# A minibinder interface with the sulfur carrier protein ThiS

The target is the sulfur carrier protein ThiS from Betaproteobacteria.

Target sequence: MITIELDDQPLELPAVLTLDALLDRQGVAPETVATAVDGVFVARSARANCQLADGARVTLFQPIVGG

Starting minibinder sequence: SEKQRRKIREMFELIERAFRKLDRLVRKFRNGTFTREDLKEYKKGMERIEKLLFLIQSSNPDPETVKRIIKYFFALDEFHDLYDEMVEWVEENQ

Predicted starting complex, target first:
Amino acid sequence: MITIELDDQPLELPAVLTLDALLDRQGVAPETVATAVDGVFVARSARANCQLADGARVTLFQPIVGG
Amino acid sequence: SEKQRRKIREMFELIERAFRKLDRLVRKFRNGTFTREDLKEYKKGMERIEKLLFLIQSSNPDPETVKRIIKYFFALDEFHDLYDEMVEWVEENQ
Repeated sequence: MITIELDDQPLELPAVLTLDALLDRQGVAPETVATAVDGVFVARSARANCQLADGARVTLFQPIVGG
Repeated sequence: SEKQRRKIREMFELIERAFRKLDRLVRKFRNGTFTREDLKEYKKGMERIEKLLFLIQSSNPDPETVKRIIKYFFALDEFHDLYDEMVEWVEENQ
């Protein structure tokens, strides 16, 4: 069990996931967000190589949806 | 504060200049005059934009500034996609 923060909300994971796997698990389409981990931008093409260690802080940047 | 807003505007001006440079490098890539040195400059430009965007974000910016940051992060993703193509092209043609 590891714990990460997704947009300041704690999230427990059964194992270390890559960022693309996290987005898939959360039902987030990859092209709808920009992402950063621990304050470092992670391009869409690099997400599969970005492993989320215990305590990782993941930020999603989404356009504001009006409703 | 007014000083903080001025500093943020200056950082956005630097970001815009960096994007213009990336656009010029994209045009070189499209017309086949792109070199390994251009690839290095392209990567540096993307890194500079990223650093400036996170500096602005870390300043606790107002909502309109946050919207602008988000648009630039999406643009940066598009430049990263093209970078991957550029690397392959340079390795095959340089």

All structures and binding effects described here, however plausible, are computed predictions rather than measurements.

## The surface around target Phe41 and Pro63

The first mutant, p.Phe54Met in binder helix 2, is computed to be favorable against the starting design. Phe54 rests on target Ala36, Gly39, Val40 and Phe41, and methionine keeps all but Val40. Elsewhere, hydrogen bonds are lost from binder Glu50 to the target Phe41 backbone and from binder Asp84 to target Ser45. The contacts alone do not explain the gain, although a flexible chain may settle against small residues more easily than a rigid ring. This mutant becomes the reference, the design on which further mutants are built and against which they are judged.

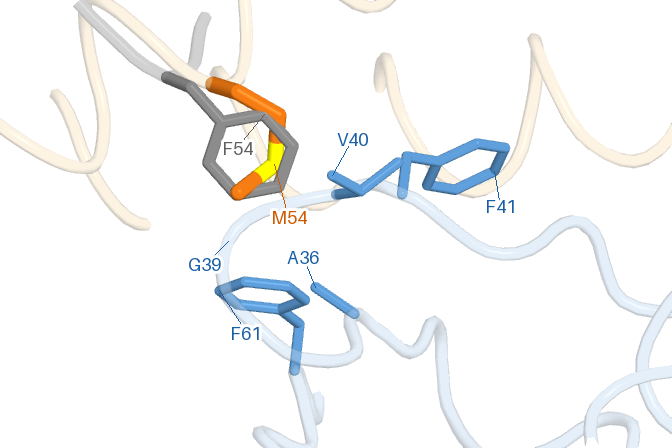
The p.Phe54Met site, with the old side chain in gray, the new one in orange, and target Ala36, Gly39, Val40, Phe41 and Phe61 in blue. Here and below, any dashes link polar atoms that lie close in one sampled model; some don't hold up in repeat predictions, and the text doesn't count them.

In helix 3, p.Phe74Leu gives a predicted loss. The phenyl ring spans target Thr32, Val33 and Pro63, whereas leucine reaches only Val33. Greasy character alone is apparently not enough to cover this patch, and Phe74 stays.

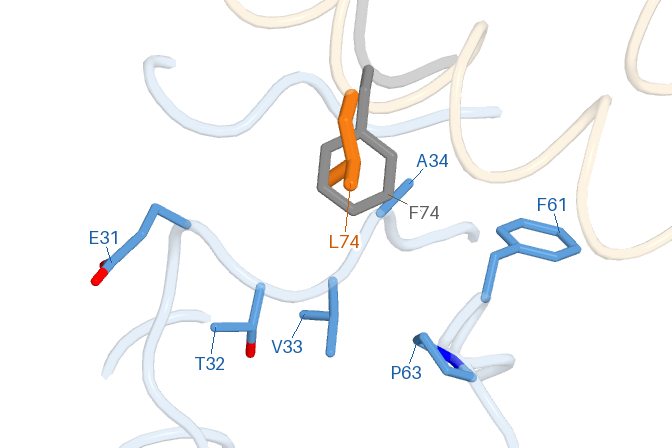
Mutation p.Phe74Leu beside target Thr32, Val33, Ala34 and Pro63.

One turn earlier, p.Ile70Asn is predicted to diminish binding sharply. Ile70 lies against target Phe61, Gln62 and Pro63, where a strand gives way to a loop. With asparagine, no reliable complex is modelled, probably because an amide pays to shed water and gets little back from these largely nonpolar neighbors.

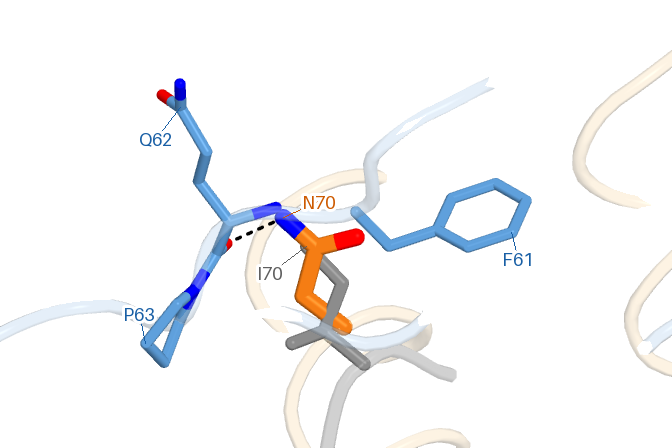
Mutation p.Ile70Asn with target Phe61, Gln62 and Pro63.

## The Arg44 site

The p.Glu78Gln mutant is expected to be a much weaker binder. Glu78, on helix 3, forms a salt bridge with target Arg44, which glutamine only grazes. Since the two side chains are almost the same size and shape, the negative charge is the likely requirement.

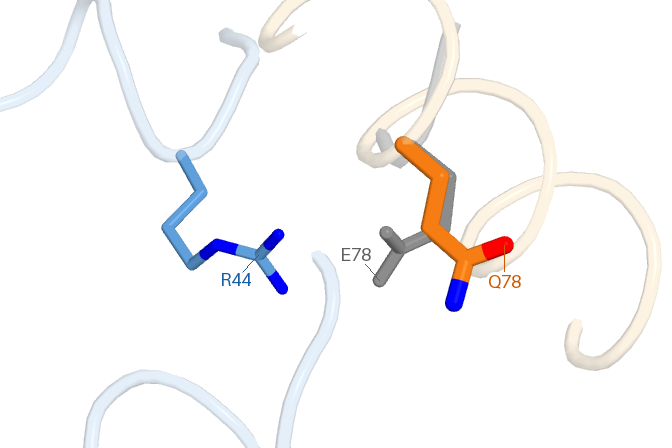
Mutation p.Glu78Gln opposite target Arg44.

Next door, p.Asp77Ser also brings a large predicted loss. Asp77 sits against target Arg44 and hydrogen bonds to its backbone, while the serine mutant has no dependable docking geometry. A short, neutral hydroxyl is presumably a poor stand-in for a carboxylate accepting a backbone hydrogen bond. The reference keeps both acids.

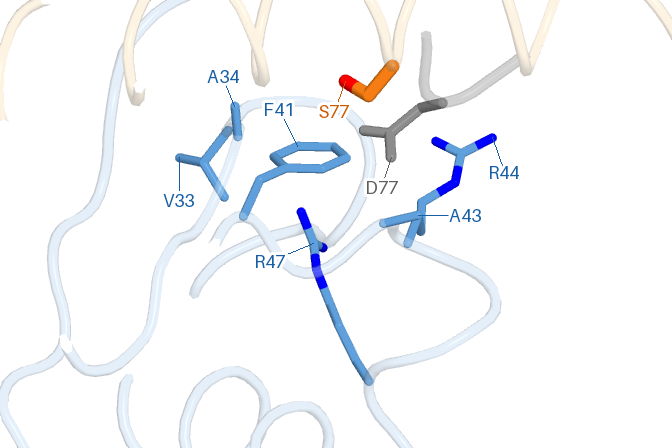
Mutation p.Asp77Ser near target Phe41, Ala43, Arg44 and Arg47.

## The face formed by Ala34, Phe41 and Phe61

Combining p.Phe73Tyr with p.Phe74Leu is computed to be strongly unfavorable. In the reference, binder Phe73 nestles among target Ala34, Phe41 and Phe61, with Phe74 covering the adjoining patch. The double mutant cannot be placed with confidence. Because Leu74 alone costs less, the tyrosine seems to add to the damage, perhaps by pushing a hydroxyl into nonpolar surroundings.

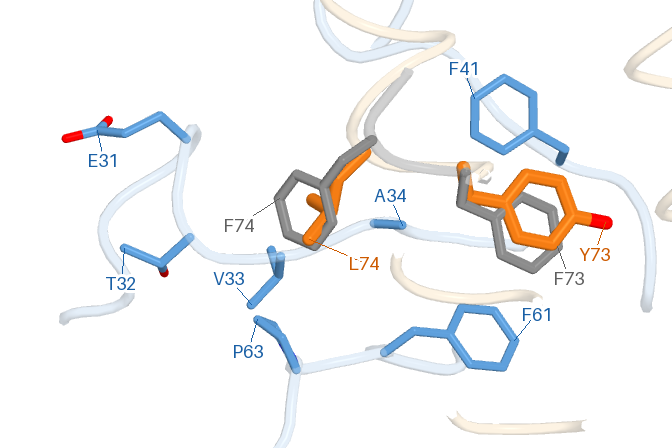
Mutations p.Phe73Tyr and p.Phe74Leu with target Thr32, Val33, Ala34, Phe41, Phe61 and Pro63.

A large predicted loss follows from pairing p.Gln57Trp with p.Asp77Tyr. Gln57, on helix 2, ordinarily touches target Phe61, but this mutant has no well-defined binding mode. Removal of the Asp77 hydrogen bond could be enough, given the serine result, so the effect of tryptophan remains unknown.

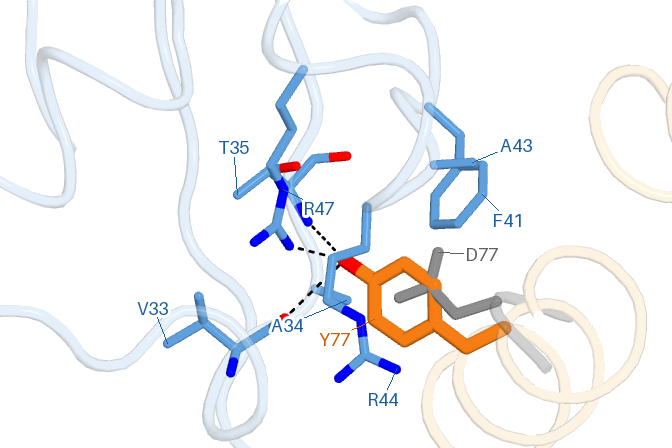
Mutation p.Asp77Tyr near target Ala34, Phe41, Arg44 and Arg47.

On its own, p.Phe73Val is predicted to diminish binding greatly, and the position of the binder becomes uncertain. Valine may be too short to fill the space that Phe73 occupies among target Ala34, Phe41 and Phe61. Its branch next to the backbone also suits a helix poorly.

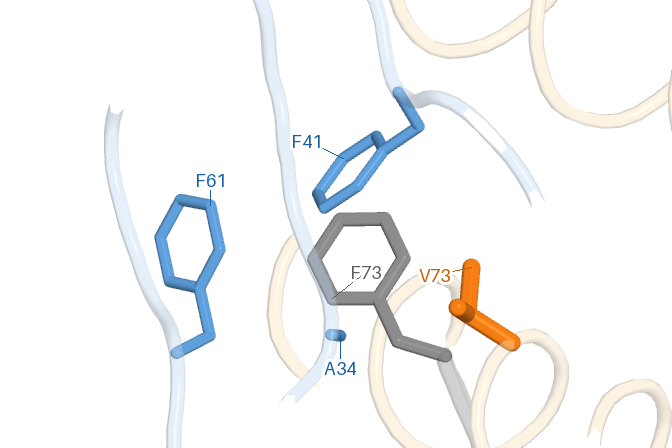
Mutation p.Phe73Val facing target Ala34, Phe41 and Phe61.

The mutant carrying p.Phe73Leu and p.Asp77Trp is expected to be a far weaker binder. No trustworthy complex emerges to show the new contacts. Tryptophan puts a bulky ring where Asp77 meets the target Arg44 backbone, a plausible cause, but the two mutations cannot be separated here. The reference is unchanged.

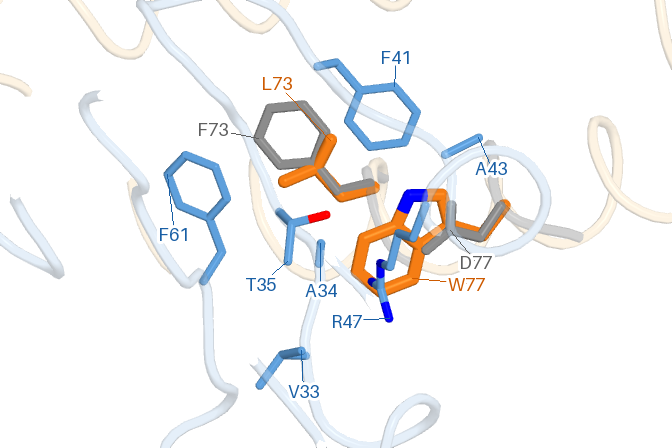
Mutations p.Phe73Leu and p.Asp77Trp, laid onto the pose of the reference, near target Ala34, Phe41, Arg47 and Phe61.

## The patch at Thr32 and Val33

Introducing a charge with p.Phe74Asp is computed to be highly unfavorable. The packing of Phe74 on target Thr32, Val33 and Pro63 gives way to an unresolved binding geometry. Although the target has arginines nearby, this particular patch seems to call for a broad nonpolar surface, which a small, strongly hydrated carboxylate cannot offer.

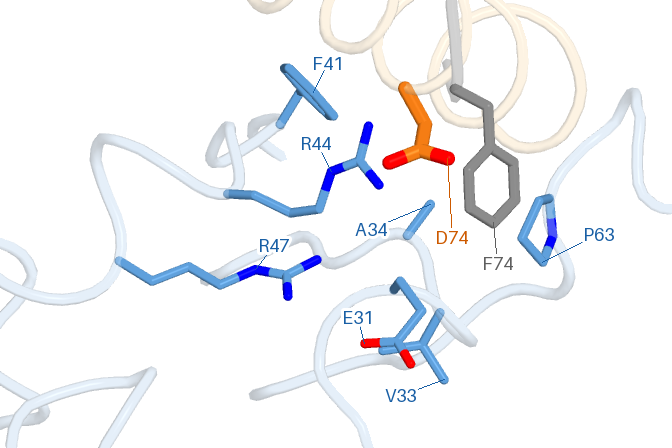
Mutation p.Phe74Asp among target Glu31, Val33, Arg44, Arg47 and Pro63.

The neutral alternative, p.Phe74Gln, produces a large predicted loss as well, again without a convincing complex. Charge is therefore unlikely to be the whole problem. Leucine retains part of the packing and costs less than either polar residue, suggesting that both hydrophobicity and coverage matter. Phe74 remains in place.

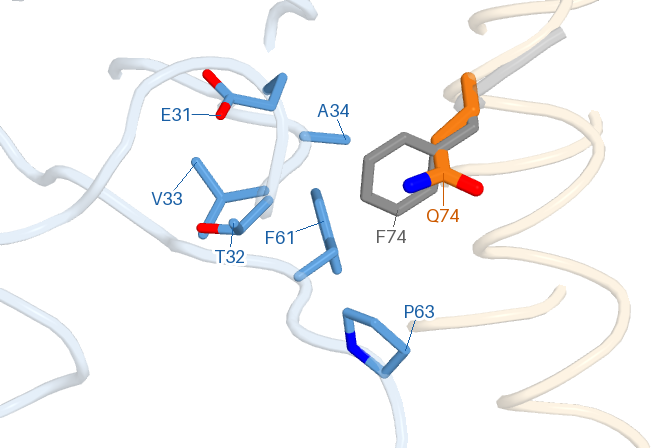
Mutation p.Phe74Gln beside target Thr32, Val33 and Pro63.

## The flanks of Phe41 and Phe61

In helix 2, p.Glu50Leu is predicted to diminish binding severely. Glu50 leans on target Phe41, and leucine might seem a natural partner for that ring, yet the mutant finds no reliable placement. The contacts do not explain this, since the starting design's hydrogen bond from Glu50 is already absent in the reference.

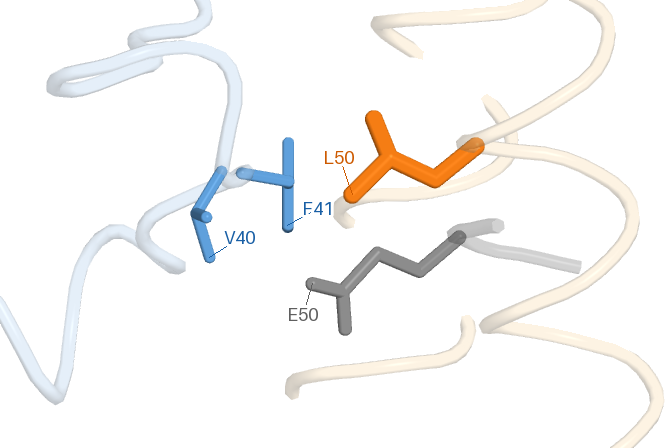
Mutation p.Glu50Leu next to target Val40 and Phe41.

The isomeric exchange p.Ile70Leu is computed to be unfavorable, though less so than asparagine. Leucine meets the same target residues as isoleucine: Phe61, Gln62 and Pro63. The difference may lie in how closely each branching pattern fits them, and Ile70 is retained.

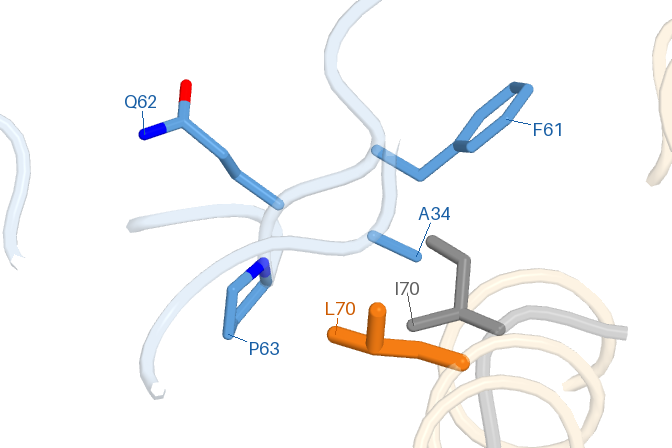
Mutation p.Ile70Leu against target Phe61, Gln62 and Pro63.

With p.Gln57Tyr, the design is expected to be a stronger binder. Both side chains contact target Phe61 from helix 2, so the partner is unchanged. An aromatic ring probably gives that phenylalanine a broader surface to pack against than an amide does. Tyr57 joins Met54 in the new reference.

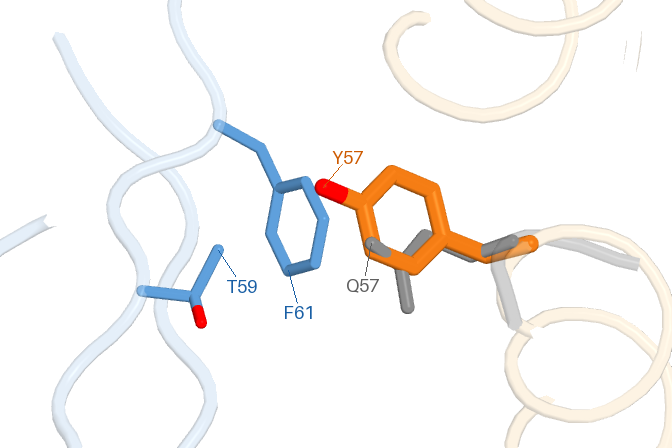
Mutation p.Gln57Tyr beside target Thr59 and Phe61.

## Across helices 2 and 3

Together, p.Phe74Leu and p.Glu78Asp give a predicted loss. Leu74 again keeps only target Val33, while Asp78 preserves the salt bridge to target Arg44. Binder Asp77 gains a salt bridge with target Arg47, and binder Met54 loses touch with target Ala36. The result resembles that of Leu74 alone, hinting that a shorter acid is tolerated at position 78, but neither mutation is kept.

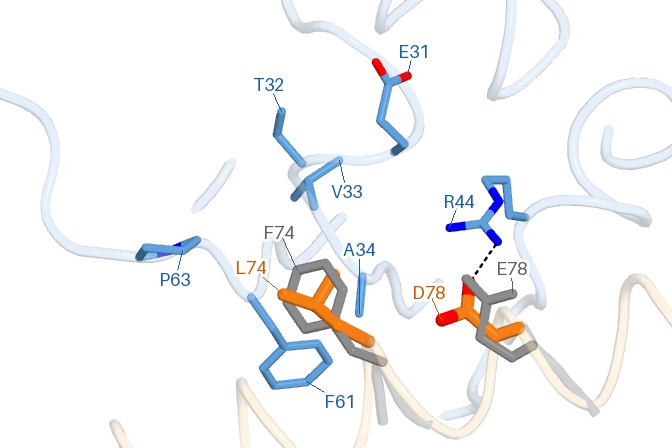
Mutations p.Phe74Leu and p.Glu78Asp with target Thr32, Val33, Arg44 and Pro63.

The combination of p.Met54Leu and p.Phe74Trp is computed to be very unfavorable. Met54 lies over target Ala36 and Gly39, and Phe74 over target Thr32, Val33 and Pro63, but the mutant yields no credible arrangement. Leucine may be less adaptable than methionine, or tryptophan too large for its site. Either or both could be responsible.

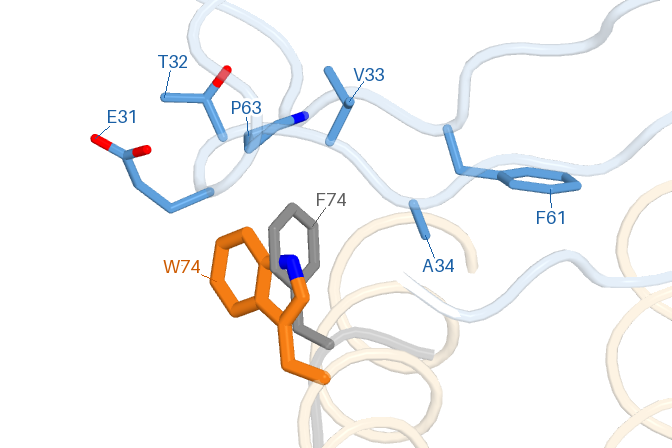
Mutation p.Phe74Trp near target Thr32, Val33, Ala34 and Pro63.

Pairing p.Met46Leu with p.Phe73Leu is predicted to boost binding. Position 46, in helix 2, makes no lasting contact with the target before or after. Leu73 keeps target Ala34, Phe41 and Phe61 as partners, and binder Phe74 now reaches target Ala34 too. Leucine may fill the site while leaving its neighbor room to settle, but an indirect contribution from Leu46 cannot be excluded.

That Leu73 is accommodated here points to Trp77 as the likelier problem in the earlier pairing. Both leucines enter the reference.

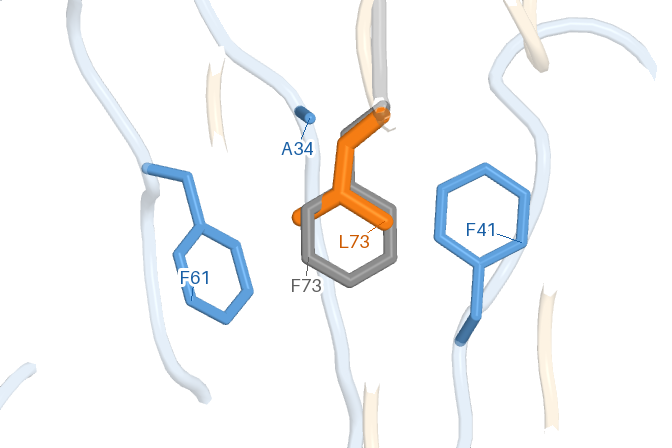
Mutation p.Phe73Leu among target Ala34, Phe41 and Phe61.

Farther along helix 3, p.His80Tyr leaves predicted binding essentially unchanged. Histidine touches target Ala43, and tyrosine extends to target Phe41 as well. An added contact evidently need not bring an advantage, and the reference keeps His80.

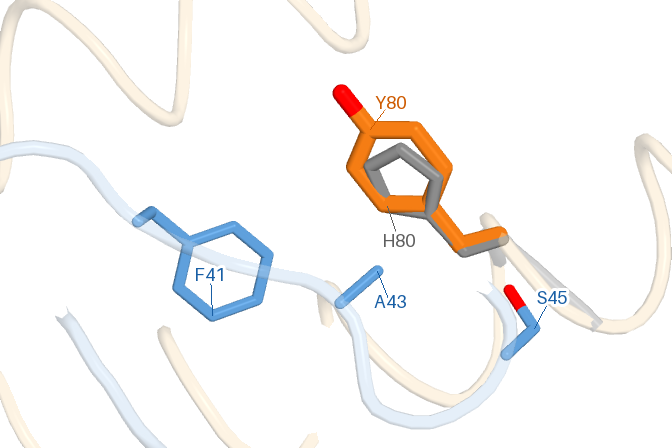
Mutation p.His80Tyr near target Phe41, Ala43 and Ser45.

## The interface as a whole

The best design carries p.Met46Leu, p.Phe54Met, p.Gln57Tyr and p.Phe73Leu. Its interface is modelled with confidence, and it is expected to be a much stronger binder than the starting design.

Final minibinder sequence: SEKQRRKIREMFELIERAFRKLDRLVRKFRNGTFTREDLKEYKKGLERIEKLLMLIYSSNPDPETVKRIIKYLFALDEFHDLYDEMVEWVEENQ

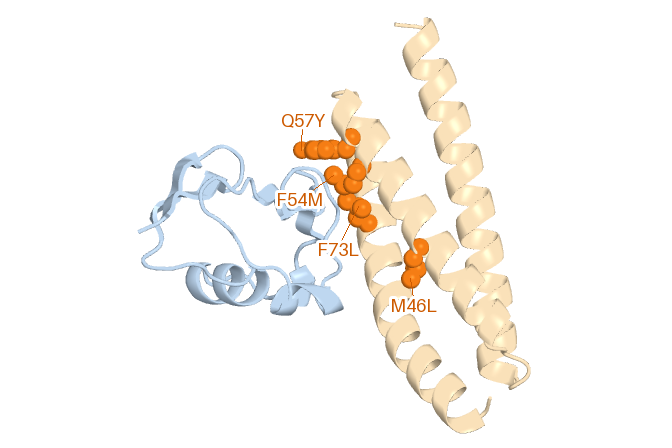
The final complex, with the target in pale blue, the binder in pale orange, and side chains that differ from the start as orange spheres.

The predictions favor a closely fitted nonpolar surface on binder helix 3. Position 70 prefers isoleucine against target Phe61 to Pro63, and position 74 prefers phenylalanine across target Thr32 to Ala34 and Pro63. Between target Phe41 and Phe61, position 73 accepts phenylalanine or leucine, the latter appearing alongside Leu46 in the best design. On helix 2, they favor flexible Met54 over target Ala36 and Gly39, aromatic Tyr57 against target Phe61, and retention of Glu50 beside target Phe41.

Next to this surface, the modelled interface needs acids. Binder Asp77 hydrogen bonds to the target Arg44 backbone and pairs with target Arg47, while binder Glu78 and the unvaried Asp81 pair with the Arg44 side chain.

The changes to avoid, on these predictions, are polar residues at binder positions 70 and 74, leucine at 50, 70 or 74, a side chain as short as valine at 73, and loss of the carboxylate at 77 or 78.